Interviewer: Which surface of the target does the binder cover?

Designer: On the bacterial RNA-binding protein KhpA, the nanobody lies along an exposed strand and reaches a neighbouring helix rich in charged residues. Every structure and binding effect here is a computer prediction, not a measurement.

Interviewer: The target sequence is: MAVTDAVELIVKMLVKYPEDVGIQVNSFEPEEEDLSQLDISLQVHPDDRGRVIGRRGKTINALRTVIKAAAVKSQQRINIEVLDN

The starting nanobody, numbered sequentially rather than by an antibody scheme, is: QVQLVESGGGSVQAGGSLRLSCAASGNLSNVLAYGWFRQAPGKEREGVAALRSSDGSTYYADSVKGRFTVSLDNAKNTVYLQMNSLKPEDTALYYCAASNSINPKYILRPSLYQYWGQGTQVTVSA

How do they meet?

Designer: In the binder's CDR3 loop, Asn100 and Ile102 form backbone hydrogen bonds with target Val25 and Ile23, while Lys105 makes a salt bridge to target Asp20. From CDR1, Asn30 and Leu32 rest against target Val25. From CDR2, Arg52 pairs with target Glu8.

Interviewer: What happens with Ser101Gly and Asn103His, both in CDR3?

Designer: The mutant underperforms in silico. Ser101 and Asn103 originally lie against target Gln24 and Gly22, but now no reliable binding position emerges. Glycine may loosen the loop, though either replacement could be responsible.

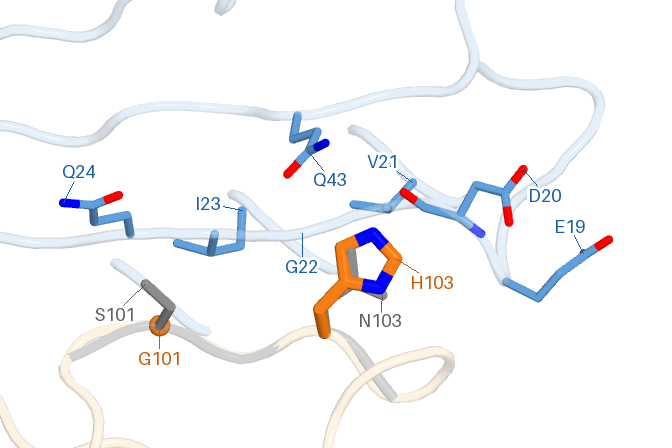
Ser101Gly and Asn103His overlaid on the starting pose near target Gly22 and Gln24, with old side chains gray, new ones orange and target residues blue. Each close-up shows one of several predicted models, with close polar atoms joined by dashes; only those that persist from model to model count as bonds in the text.

Interviewer: And Leu32Arg in CDR1 with Ile102Val in CDR3?

Designer: This is expected to be a weaker binder. Leu32 and Ile102 normally meet target Val25 and Ile23, and the mutant cannot be placed with confidence. Adding charge and trimming a side chain could each disturb that hydrophobic patch.

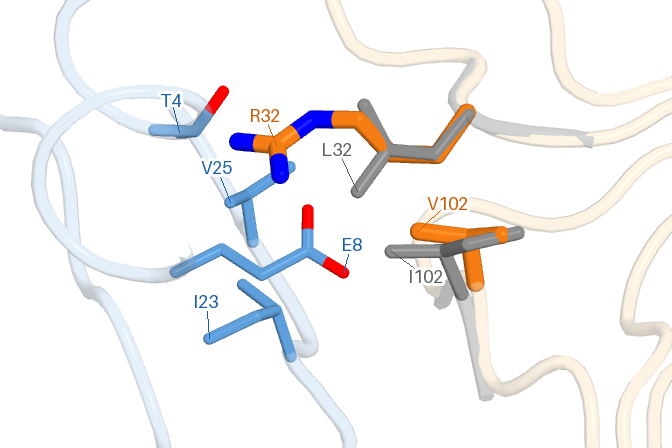
Leu32Arg and Ile102Val overlaid on the starting pose near target Ile23 and Val25.

Interviewer: How about Arg52Asn, Ser101Leu and Asn103Ser?

Designer: The modelled interface deteriorates, leaving the pose uncertain. Neutral asparagine cannot keep arginine's salt bridge to target Glu8, but the replacements facing target Gln24 and Gly22 may matter too.

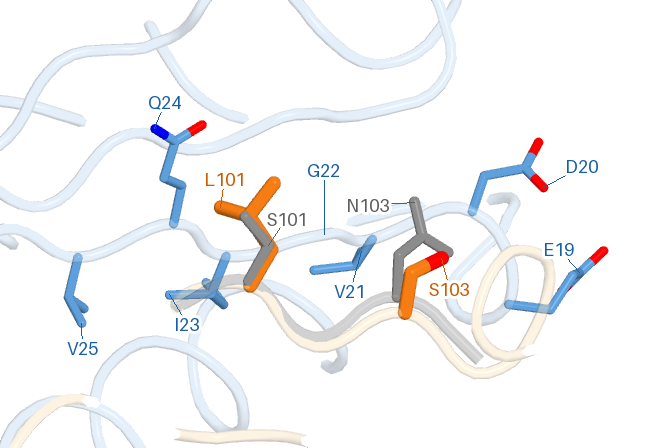
Ser101Leu and Asn103Ser overlaid on the starting pose near target Gly22 and Gln24.

Interviewer: What does Ser101Leu do alone?

Designer: It underperforms in silico. Serine fits against target Gln24, whereas leucine yields no dependable pose. This replacement is enough to hurt the starting design, although the contacts don't show why.

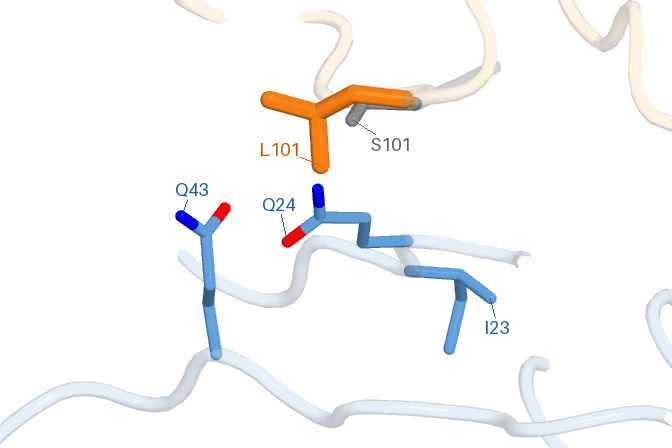
Ser101Leu near target Ile23 and Gln24.

Interviewer: What about Arg52Lys and Ser54Asp in CDR2, with Ile102Glu?

Designer: Predicted binding weakens, and the placement is unresolved. Lysine preserves the charge facing target Glu8. However, Asp54 would put an acid near target Asp5, and Glu102 would put another against hydrophobic target Ile23. Either could be costly, and the starting design remains the current lead.

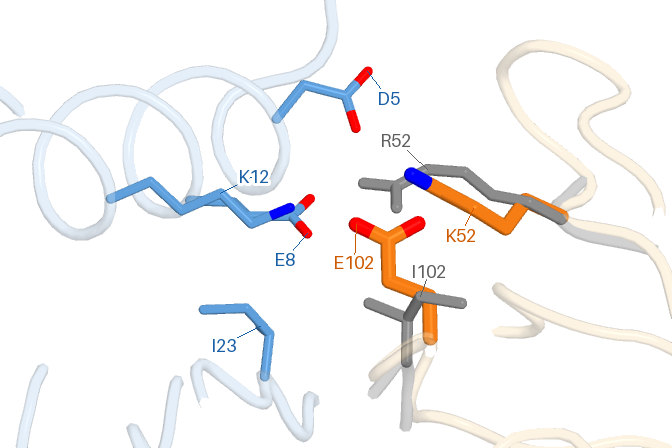
Ile102Glu and Arg52Lys overlaid on the starting pose near target Glu8 and Ile23.

Interviewer: How does Asn30Asp in CDR1 fare?

Designer: The modelled interface improves, making this the current lead. Aspartate keeps asparagine's contact with target Val25 and hydrogen bond to Ser27, then adds contact with Asn26 and a bond to Ser27's backbone. Carboxylates are good hydrogen-bond acceptors, which may outweigh binder Asn100 losing its bond to target Asn26.

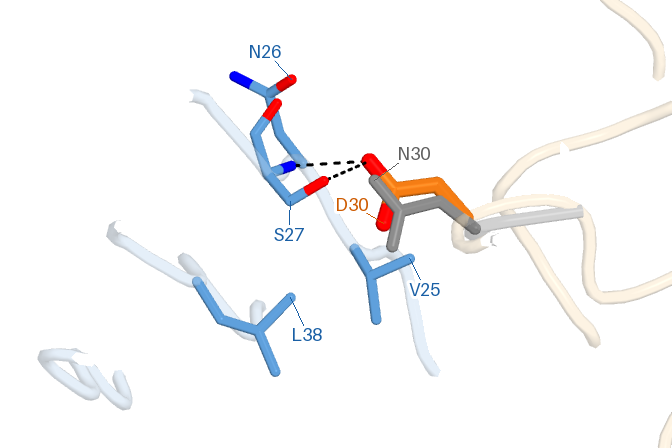
Asn30Asp beside target Val25, Asn26 and Ser27.

Interviewer: And Ser29Glu, next door?

Designer: Predicted binding is about the same, so it isn't kept. Serine only grazes target Met1 and Ser27, and glutamate grazes just Ser27. Binder Ser54 gains a hydrogen bond to target Asp5, without evident benefit. Position 29 seems peripheral.

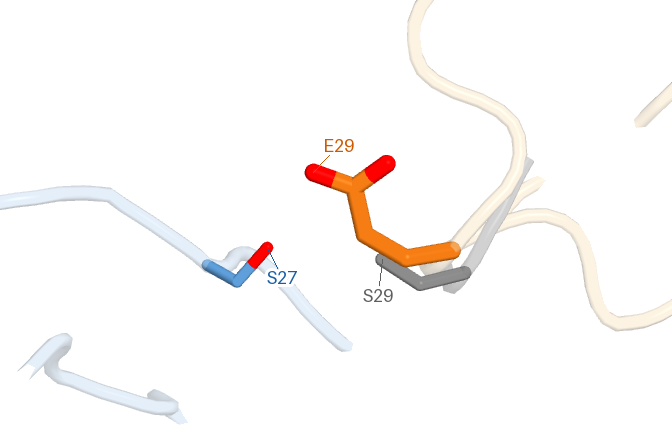
Ser29Glu near target Ser27.

Interviewer: What comes of Ser54Trp in CDR2?

Designer: That mutant is expected to be a much weaker binder. Serine just brushes target Met1 and Asp5, while tryptophan leaves no trustworthy pose. There may be too little room beside the helix for its large ring.

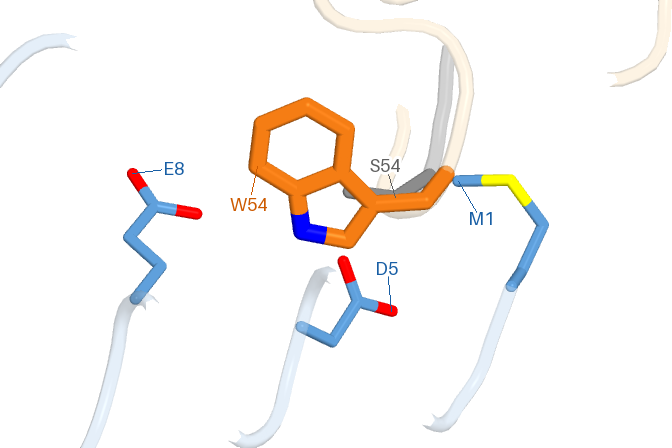
Ser54Trp overlaid on the current lead's pose near target Met1 and Asp5.

Interviewer: What about Asn103Gln in CDR3?

Designer: It outperforms the current lead in silico and takes its place. Asparagine rests on target Gly22, while glutamine also touches Val21 and hydrogen-bonds to Asp20's backbone. The extra carbon probably brings its amide within reach. Elsewhere, binder Arg52 gains a salt bridge and Ser54 a hydrogen bond, both to target Asp5.

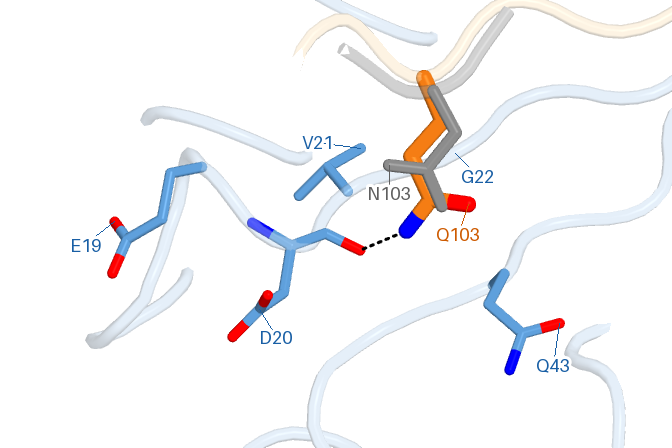
Asn103Gln beside target Asp20, Val21 and Gly22.

Interviewer: Suppose we combine Arg52Lys, Pro104Gln and Lys105Arg?

Designer: The result is expected to be a stronger binder, and all three carry forward. Arg105 forms salt bridges with target Glu19 and Asp20, where lysine bridged only Asp20, perhaps because arginine's broad charged head can span both. Lys52 keeps target Glu8, loses Asp5 and avoids arginine's closeness to positive Lys12. Gln104, like proline, makes only glancing contact. Binder Leu32 also reaches target Ile23. No single replacement can take the credit.

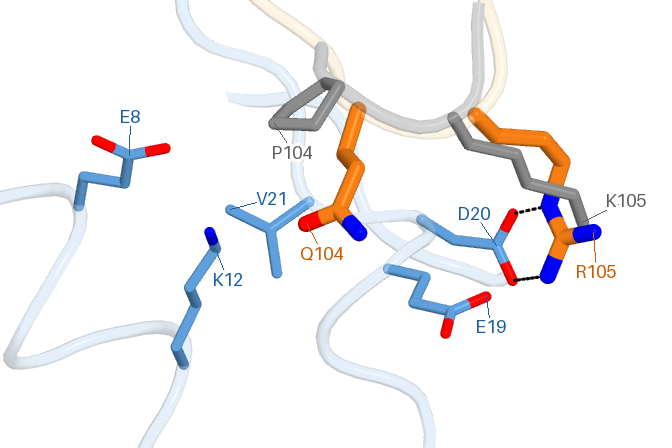
Lys105Arg and Pro104Gln near target Lys12, Glu19 and Asp20.

Interviewer: How does Ser101Leu behave in this background?

Designer: The modelled interface is roughly as good as before, so serine stays. Leucine adds target Gly22 to the existing Gln24 contact, and binder Asn100 regains its bond to target Asn26, but binder Ile102 loses its packing against target Ile23. Since this replacement hurt the starting design, its effect apparently depends on the surrounding interface.

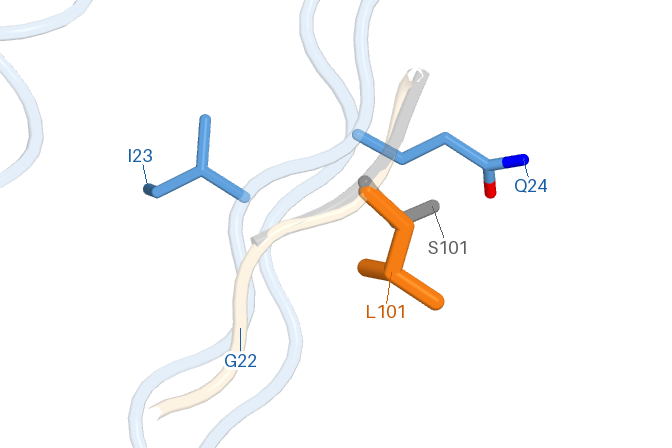
Ser101Leu beside target Gly22, Ile23 and Gln24.

Interviewer: And Asp30Asn, Ser54Thr and Ser101Leu together?

Designer: The modelled interface deteriorates sharply. Asn30 keeps both bonds to target Ser27 but loses Val25. Thr54 bonds to target Asp5 as serine does, and Leu101 touches target Ile23 as well as Gln24. Binder Gln103 loses target Val21, and binder Lys52 nears the like charge of target Lys12. Undoing the helpful Asp30 is a plausible cause, but these modest shifts don't fully explain the drop.

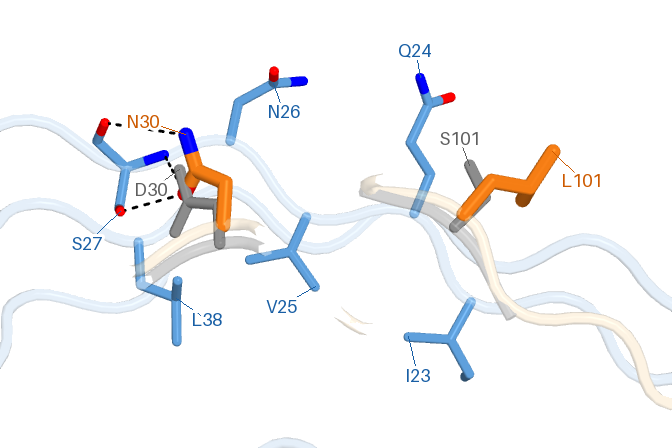
Asp30Asn and Ser101Leu along the target strand from Ile23 to Ser27.

Interviewer: What about Ala33Val in CDR1 with Ser54Thr?

Designer: This pair outperforms in silico and joins the current lead. Threonine keeps the hydrogen bond to target Asp5 and adds contact with Ala2, plausibly through its methyl group. Neither alanine nor valine at 33 steadily touches the target, so any effect there is probably indirect, and the two contributions can't be separated. Binder Gln104 now bonds to target Lys12 and lies against Glu19. The apparent costs are binder Asp55 approaching target Asp5 and binder Ile102 losing its packing on target Ile23.

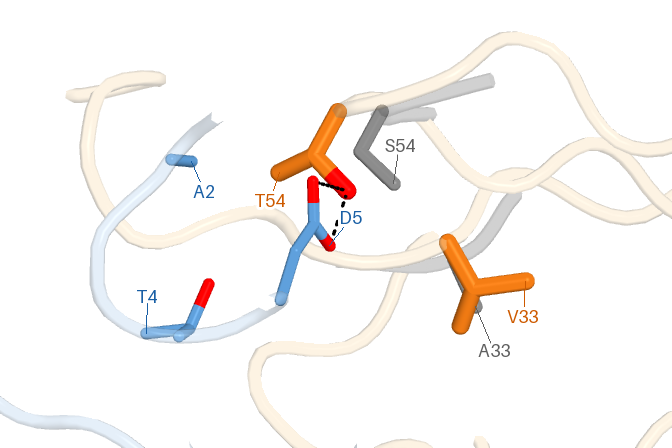
Ser54Thr and Ala33Val, shown with target Ala2, Thr4 and Asp5.

Interviewer: What does Asn100Gln do in CDR3?

Designer: Predicted binding hardly changes, and asparagine stays. Both residues pair backbone to backbone with target Val25 and make a further hydrogen bond to its main chain, so either amide length seems to serve.

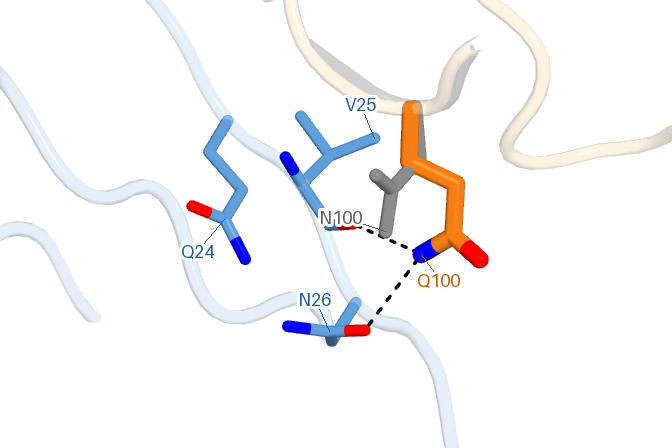
Asn100Gln beside target Gln24, Val25 and Asn26.

Interviewer: And Ser101Asn?

Designer: The mutant underperforms in silico and is set aside. Asparagine lies against target Gln24 just as serine does, so the contacts don't explain the loss.

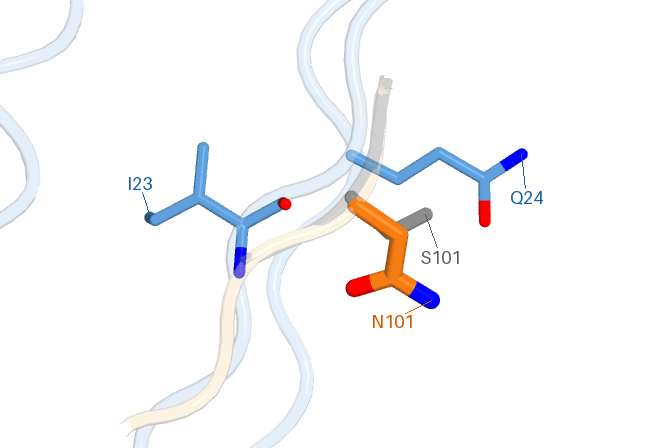
Ser101Asn beside target Ile23 and Gln24.

Interviewer: How about Asn100Trp?

Designer: It is expected to be a far weaker binder. Tryptophan keeps the backbone pairing with target Val25 but loses the additional hydrogen bond. It leans on target Gln24, which binder Ser101 no longer touches. The ring probably crowds its neighbour while failing to replace the amide's bond.

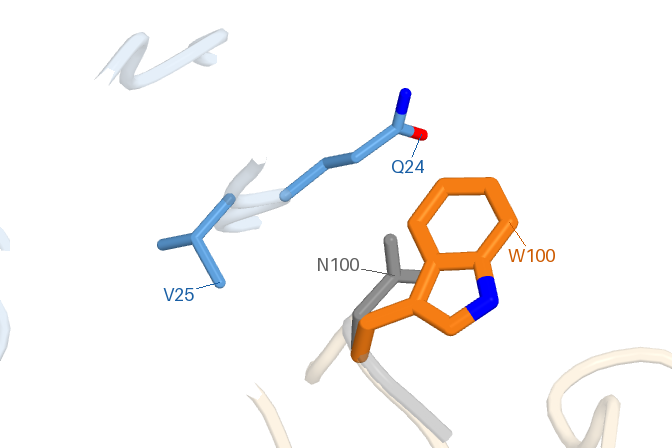
Asn100Trp beside target Gln24 and Val25.

Interviewer: Which design comes out best overall?

Designer: The one carrying Asn30Asp, Ala33Val, Arg52Lys, Ser54Thr, Asn103Gln, Pro104Gln and Lys105Arg. It far outperforms the start in silico, with a confidently modelled interface.

Its sequence is: QVQLVESGGGSVQAGGSLRLSCAASGNLSDVLVYGWFRQAPGKEREGVAALKSTDGSTYYADSVKGRFTVSLDNAKNTVYLQMNSLKPEDTALYYCAASNSIQQRYILRPSLYQYWGQGTQVTVSA

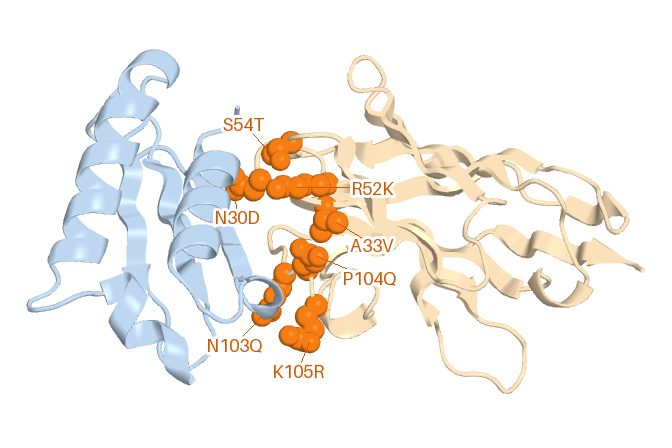
The whole final complex, with the target pale blue, the binder pale orange and side chains that differ from the start as orange spheres.

Interviewer: So what does this target want from a binder?

Designer: The predictions favor backbone pairing from binder positions 100 and 102 to target Val25 and Ile23, with hydrophobic Leu32 covering those same residues. Alongside it, they favor an amide at binder position 100, serine at 101, aspartate at 30 for target Ser27, and glutamine at 103 for the backbone of target Asp20.

Around the charged patches, the preferred residues come from combined replacements, so each is less certain. In the best model, binder Lys52 bridges target Asp5 and Glu8, Thr54 bonds to Asp5, and Gln104 bonds to Lys12. Binder Arg105 bridges target Asp20 and pairs with the backbone of Glu19.

The predictions argue most clearly against tryptophan at binder positions 54 and 100, and also against asparagine at 101. More tentatively, they discourage charges at 32 or 102, an acid at 54, and losing the positive charge at 52.